# Fitting a minibinder to the helical face of a tetratricopeptide repeat protein

The site on this tetratricopeptide repeat protein from Paludisphaera soli posed a problem of mixed chemistry. Its helices presented a long nonpolar surface of leucine, methionine, alanine and proline, interspersed with charged and amide side chains. A binder had to cover the greasy parts while leaving the polar groups with a partner or access to water.

Target sequence: MDRALPLLEKALARQKSRLGADHASTLNTMSNLAEAYQSAGKMDLALPLYEETLRLVRARMGPSHPDTLACMNNLAVSYQYAGRPEKAAPLLEETLERMRAELAEGHPDTLAGMNNLAAAYRQA

Starting 90-residue minibinder: SFKEFEDLLKSEGGKKAVKAYVRLQFYVLYLKMKINPEDKEIYKKFAKLVNELKKSKDEEIRELAKEHEEILEEFMKKYGINYSFEELLN

Folding the sequences together gives this model.
Amino acid sequence: MDRALPLLEKALARQKSRLGADHASTLNTMSNLAEAYQSAGKMDLALPLYEETLRLVRARMGPSHPDTLACMNNLAVSYQYAGRPEKAAPLLEETLERMRAELAEGHPDTLAGMNNLAAAYRQA
Amino acid sequence: SFKEFEDLLKSEGGKKAVKAYVRLQFYVLYLKMKINPEDKEIYKKFAKLVNELKKSKDEEIRELAKEHEEILEEFMKKYGINYSFEELLN
């Protein structure tokens, strides 16, 4: 994972310059970079990047979009890894409420790609 | 209740969505147990969800229930919590 960091950082800088900070490809790279920081134990870099990614994705896609829900889950998992489960739980409760609403409204296919949410707790 | 989602289990997309929702429900309860390991009500909610899912007609949902029953038991053992499953369902 450490070898991936310089490549992802360079890719992100290029995408921001060429495509803009809220472009889908830029946001995807932000998520990948945050995950890489987390895997490298660099939580002081991972958490702010996850928080910014969520802000941008929520603004672009709305609060109930599957991409927004995935970002909320990723941030919550990152808070748990950082030893801050009290910040993770309310975020996941909001995610649950929105997922339940999508299921009740008959939109399950929009959530079908979210099959690996919240898998991390067995690793603690 | 979980019964409201039974029709969604008839399609692969609906099943995947329901499984993701259920996994997240368990994860929230798991985090709450980590925050307040002495709060019996959280363990009761976890056990009731397991019991509800064991009644599903879908084999994958029942397997998910069993997996999380094991997680609950492992958690209680790790933290010295001695609730029985029967006690938690009352």

The binder laid its helix 2 along this surface, with further contacts from helices 1 and 4. All structures and binding effects described here were computed, not measured. Each variant was compared with its parent, the best design so far, and its changes were kept only where stated.

## 1. Y27M

In the predictions, Y27M appeared to compromise binding severely. The binder's Tyr27, on helix 2, had rested against target Val77, Leu92, Ala118 and Tyr121, whereas the methionine variant could not be placed reliably. A thin, flexible chain probably could not replace a broad ring spanning that patch.

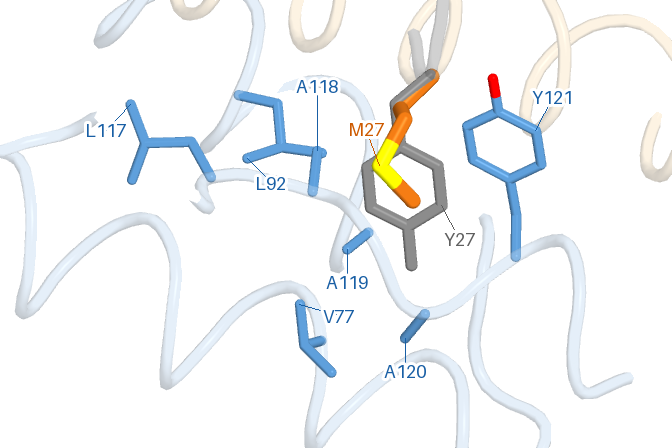
Y27M laid onto the parent's pose, with the old side chain gray, the new one orange and target residues, including Val77, Leu92 and Tyr121, blue. Here and below, any dashes link polar atoms that lie close in one sampled model; the text goes by what most predictions agree on, which may be fewer bonds.

## 2. F46Y

The F46Y variant was classed as reducing predicted affinity. Neither ring at this position on binder helix 3 made steady contact with the target, so the contacts did not explain the loss. The added hydroxyl may have disturbed the binder's own packing.

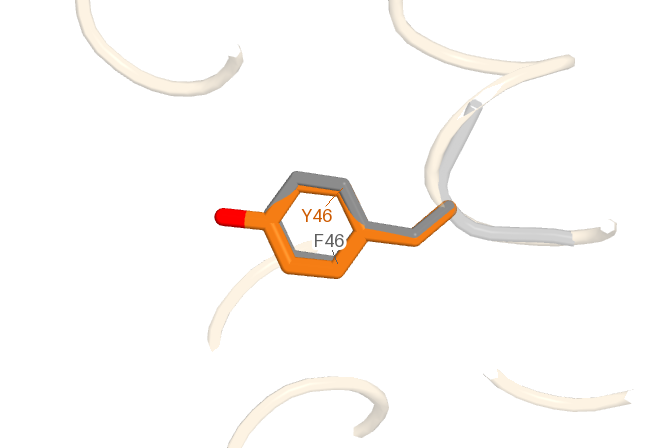
F46Y, with no target residue near enough to draw.

## 3. L24I

Carrying L24I, the binder was predicted to bind much like the parent. Its Leu24, on helix 2, had touched target Leu92, Thr95 and Leu96. In a different pose, isoleucine kept the latter two and exchanged Leu92 for Asn73 and Met99, apparently an even trade.

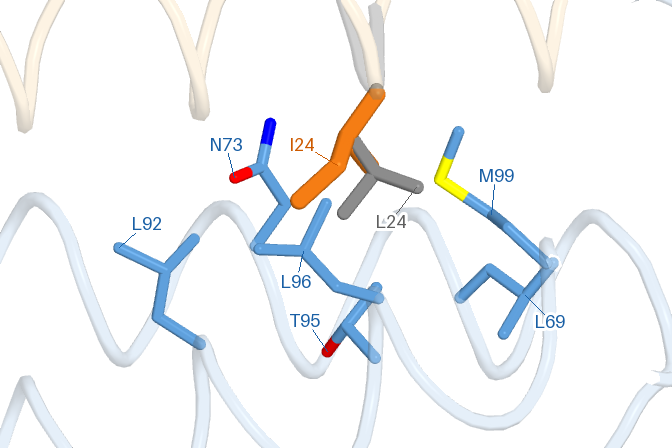
L24I, with the parent laid onto the new pose, near target Asn73, Leu92, Thr95, Leu96 and Met99.

## 4. E4K

As modelled, E4K appeared to weaken binding greatly. Glu4, on binder helix 1, had formed a salt bridge with target Arg100, and the variant had no dependable pose. Losing that pairing was a plausible cause, perhaps compounded by repulsion between lysine and arginine.

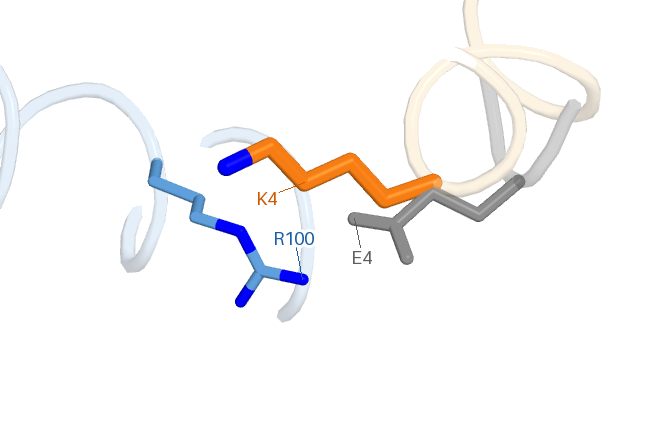
E4K laid onto the parent's pose beside target Arg100.

## 5. L8F

L8F counted as strongly affinity-reducing in the calculation. Leu8, on binder helix 1, had leaned on target Leu103 and Pro108, and no convincing complex emerged with phenylalanine. Both side chains are hydrophobic, which suggested that the ring's size or shape was the difficulty.

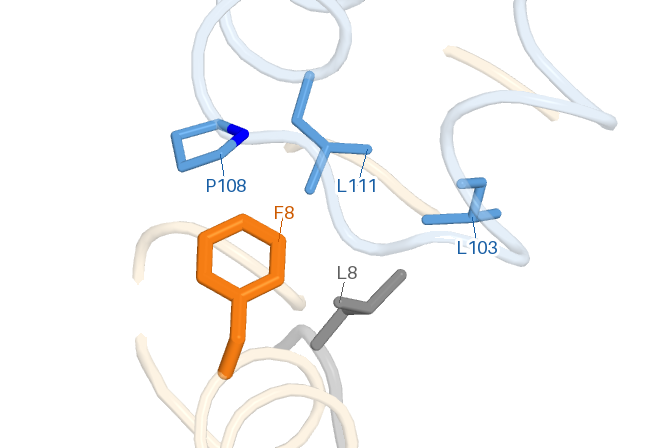
L8F near target Leu103, Pro108 and Leu111.

## 6. A17V

With A17V, the binder was expected to bind far worse than the parent. Its Ala17, on helix 2, had nestled against target Pro108 and Leu111, while valine left the docking uncertain. Two extra methyl groups may have been too much where the chains approached closely.

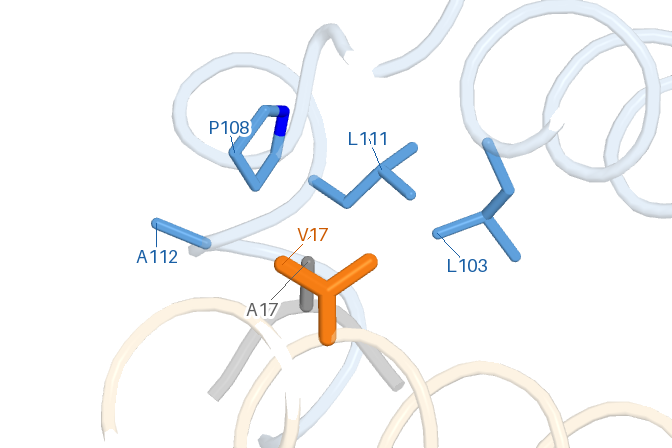
A17V near target Leu103, Pro108, Leu111 and Ala112.

## 7. L31K

By prediction, L31K appeared to impair binding badly. Leu31, on binder helix 2, had contacted target Gln80 and Ala88, and the variant found no well-defined position. Lysine probably brought a charge into a largely nonpolar spot that could not repay the cost of shedding its water.

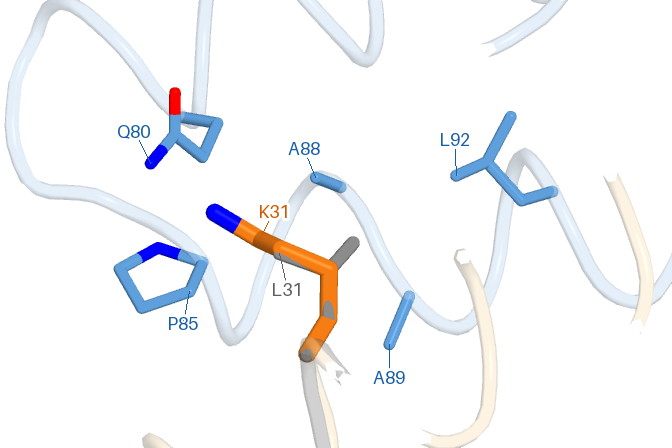
L31K laid onto the parent's pose near target Gln80, Pro85, Ala88 and Leu92.

## 8. E4I and K32H

The combination of E4I and K32H was classed as sharply lowering computed affinity. Binder Glu4 on helix 1 and Lys32 on helix 2 had formed salt bridges with target Arg100 and Glu93, respectively. With isoleucine and a mostly neutral histidine, no trustworthy pose remained. Lost charge pairing was a reasonable explanation, but neither change could be blamed alone.

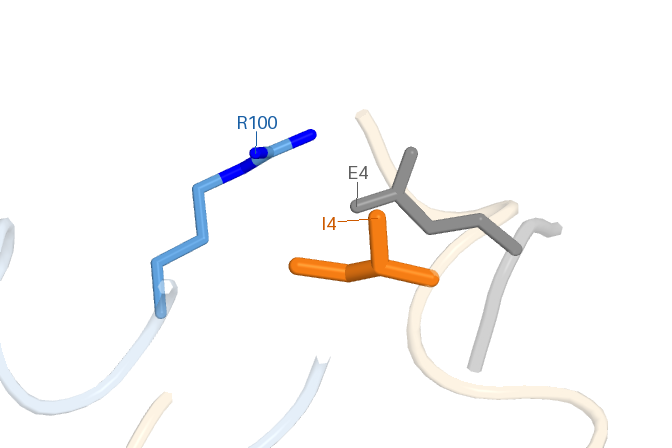
E4I laid onto the parent's pose beside target Arg100.

## 9. E74A

Carrying E74A, the binder was modelled as binding about as well as the parent. Its Glu74, on helix 4, had formed a salt bridge with target Arg122, whereas alanine made no lasting contact. That bridge seemed dispensable, as ion pairs often are when water competes for both partners.

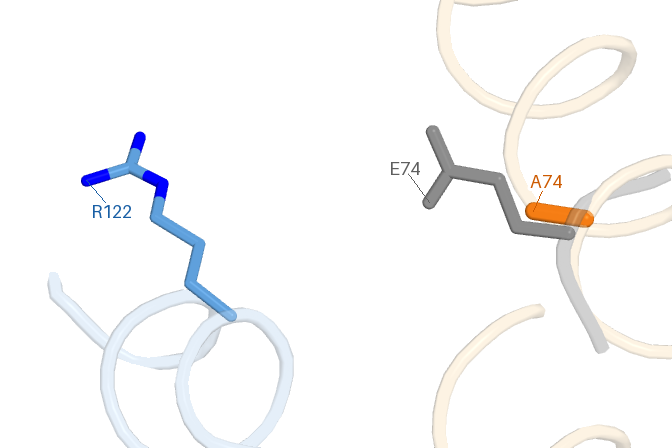
E74A beside target Arg122.

## 10. R23I

In the calculation, R23I appeared to damage binding heavily. Arg23, on binder helix 2, had hydrogen-bonded to the backbone of target Asn115, and the variant could not be docked with confidence. Isoleucine has neither arginine's reach nor a side-chain donor, which may account for the loss.

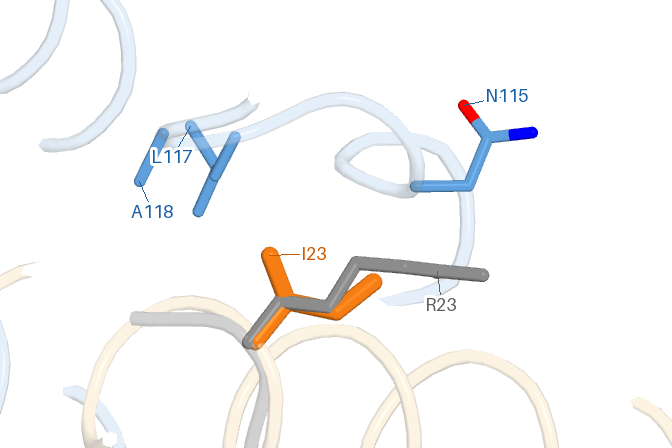
R23I laid onto the parent's pose near target Asn115, Leu117 and Ala118.

## 11. A20P

A20P was classed as enhancing predicted affinity, and this variant became the parent. Proline, like alanine, sat against target Met114 from binder helix 2. Elsewhere, binder Tyr21 gained a hydrogen bond to target Arg100, and binder Tyr27 reached target Ala119. Binder Phe5 and Leu8 lost contact with target Leu103 and Pro108, respectively.

Proline usually strains a helix because it lacks a backbone amide hydrogen. Here it may have adjusted the helix so that neighboring side chains sat more favorably.

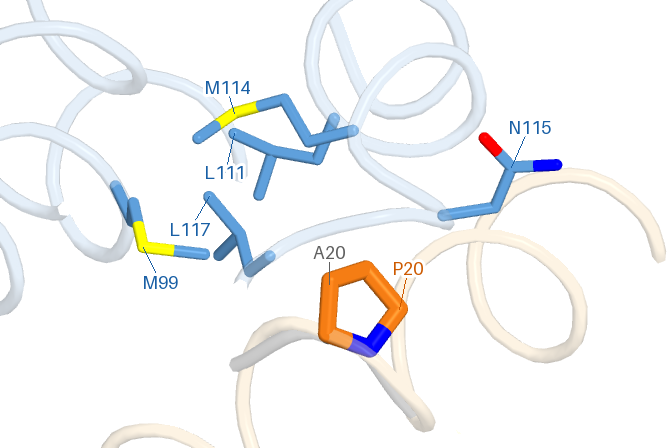
A20P near target Met99, Leu111, Met114 and Asn115.

## 12. I35F

With I35F, the binder was predicted to bind far worse than its new parent. Its Ile35, on helix 2, had covered target Pro85 and Glu86, but the variant gave no reliable arrangement. The longer, rigid ring perhaps could not fit where a compact branched chain had.

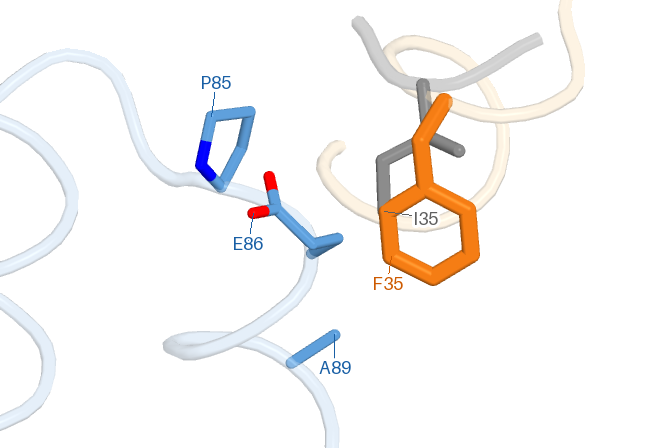
I35F near target Pro85, Glu86 and Ala89.

## 13. Q25E

As computed, Q25E appeared neutral for binding. Glutamine and glutamate on binder helix 2 both lay against target Leu96, presumably through the methylene groups they share. The new charge gained no salt bridge.

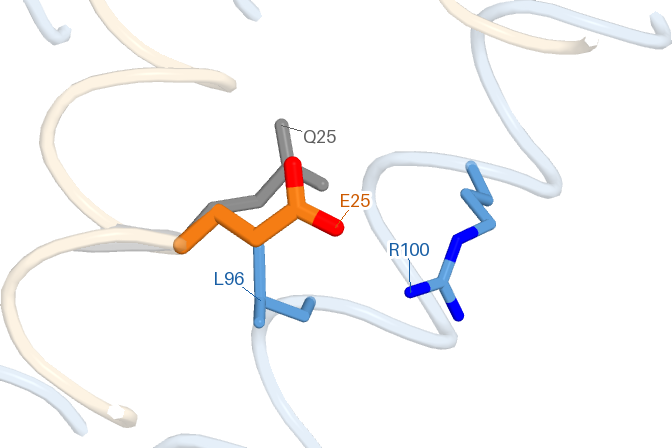
Q25E near target Leu96 and Arg100.

## 14. A17E and Y21N

Together, A17E and Y21N were predicted to be strongly affinity-reducing. On binder helix 2, Ala17 had met target Pro108 and Leu111. Binder Tyr21 had spanned target Leu96, Met99, Arg100 and Leu103, also hydrogen-bonding to the arginine. The variant had no credible pose. A charge in a tight nonpolar spot, the loss of a large ring, or both could have been responsible.

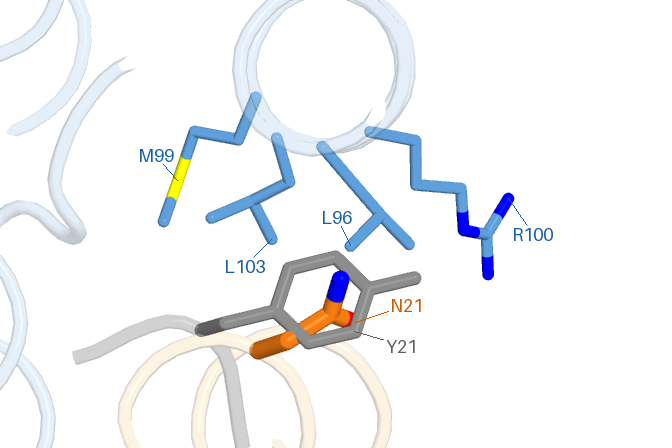
Y21N near target Leu96, Met99, Arg100 and Leu103.

## 15. L24F

Carrying L24F, the binder was expected to bind like the parent. Phenylalanine kept leucine's contacts with target Leu92, Thr95, Leu96 and Met99 and added Leu117 and Ala118. Binder Phe5, Tyr27 and Tyr30 picked up target Leu103, Ala118 and Arg122, respectively. However, binder Tyr21 lost its hydrogen bond to target Arg100, and binder Tyr27 left target Val77 and Gln80. The gains and losses seemingly cancelled.

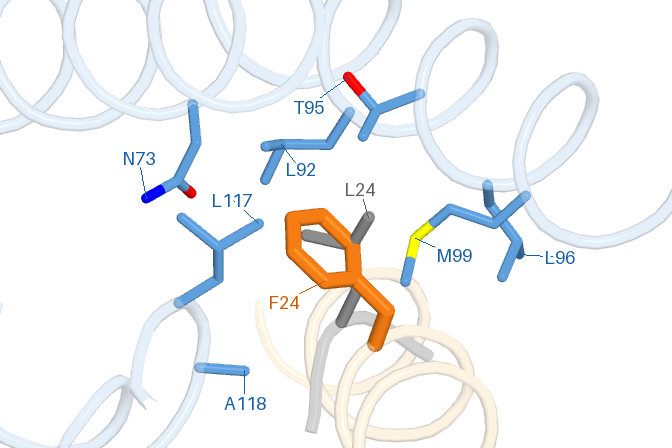
L24F near target Leu92, Leu96, Met99, Leu117 and Ala118.

## 16. Q25M and Y30W

In the modelling, Q25M with Y30W appeared to compromise binding severely. From binder helix 2, Gln25 and Tyr30 had touched target Leu96 and Tyr121, respectively, and the variant's placement was unresolved. Tryptophan may have crowded the target tyrosine, although neither change was tested alone.

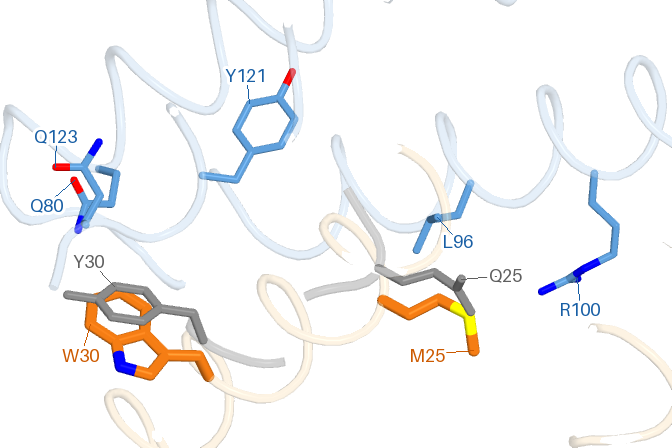
Y30W and Q25M near target Gln80, Leu96, Arg100 and Tyr121.

## 17. L9E

L9E was classed as lowering predicted affinity. Neither residue at this position on binder helix 1 steadily touched the target, and binder Glu74 even gained a salt bridge to target Arg122 relative to the parent. The contacts left the loss unexplained, though the charge may have unsettled the binder's fold.

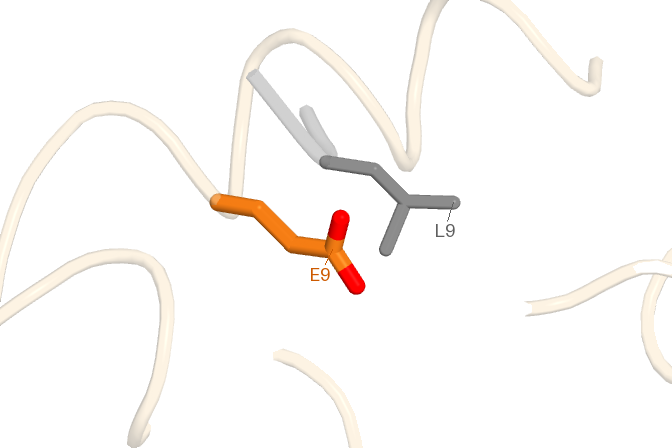
L9E, with no target residue within drawing distance.

## 18. G13A and L31V

With G13A and L31V, the binder was predicted to bind better than the parent, and both helix 2 changes were kept. Binder Gly13 had only grazed target Pro108 and Asp109, whereas alanine settled against the proline. Valine retained leucine's contacts with target Pro85, Ala89 and Leu92 but gave up Gln80 and Ala88. Binder Lys32 and Lys34 gained packing against target Glu93 and Pro85, respectively.

Alanine may have steadied the helix, and the shorter valine may have allowed a closer approach, but their contributions could not be separated.

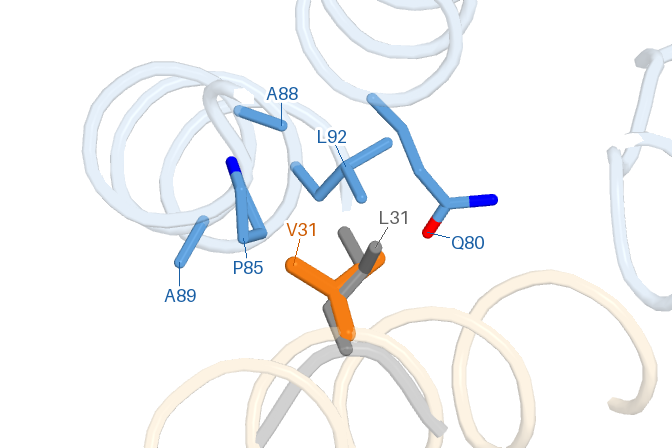
L31V near target Gln80, Pro85, Ala88, Ala89 and Leu92.

## 19. K34M

In the predictions, K34M appeared to boost binding, and it was kept. Lys34, on binder helix 2, had touched target Pro85. Methionine held that contact and added target Gln80, while binder Ala17 regained target Pro108. A long, uncharged chain probably suited this uncharged patch better than lysine did.

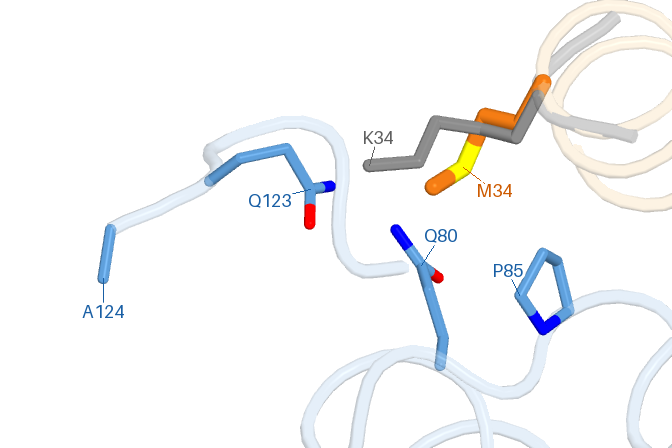
K34M near target Gln80, Pro85, Gln123 and Ala124.

## What this target wants from a binder

The best design carried G13A, A20P, L31V and K34M. It was predicted to bind far better than the starting design, with a confidently modelled interface.

Final sequence: SFKEFEDLLKSEAGKKAVKPYVRLQFYVLYVKMMINPEDKEIYKKFAKLVNELKKSKDEEIRELAKEHEEILEEFMKKYGINYSFEELLN

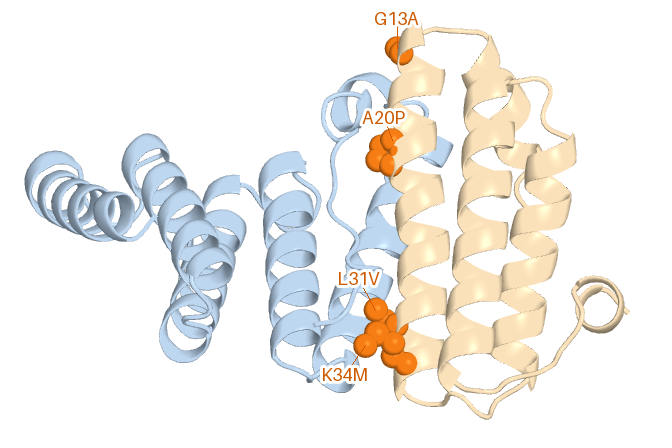
The final complex, with the target pale blue, the binder pale orange and side chains that differ from the start as orange spheres.

The predictions favored a closely fitted, largely nonpolar face on binder helix 2. Its aromatic residues covered broad patches, with Tyr21 across target Leu96 to Leu103, Tyr27 over target Val77, Leu92 and Tyr121, and Tyr30 against that same tyrosine. Compact side chains suited binder positions 13, 17, 20 and 31, although the changes at 13 and 31 were only tested together. Methionine suited position 34, and branched aliphatic chains suited 8 and 35. Position 24 accepted leucine, isoleucine or phenylalanine about equally.

Among the binder's polar residues, the predictions favored keeping Glu4 and Arg23, even though their original contacts were absent from the final interface. Binder Lys32 still paired with target Glu93, but its value was never isolated. The salt bridge from binder Glu74 seemed optional.

The predictions argued against extra bulk at binder positions 8, 17 and 35, a lysine at 31, and losing the ring at 27. They also disfavored added polarity at positions 9 and 46, despite neither having a steady contact with the target.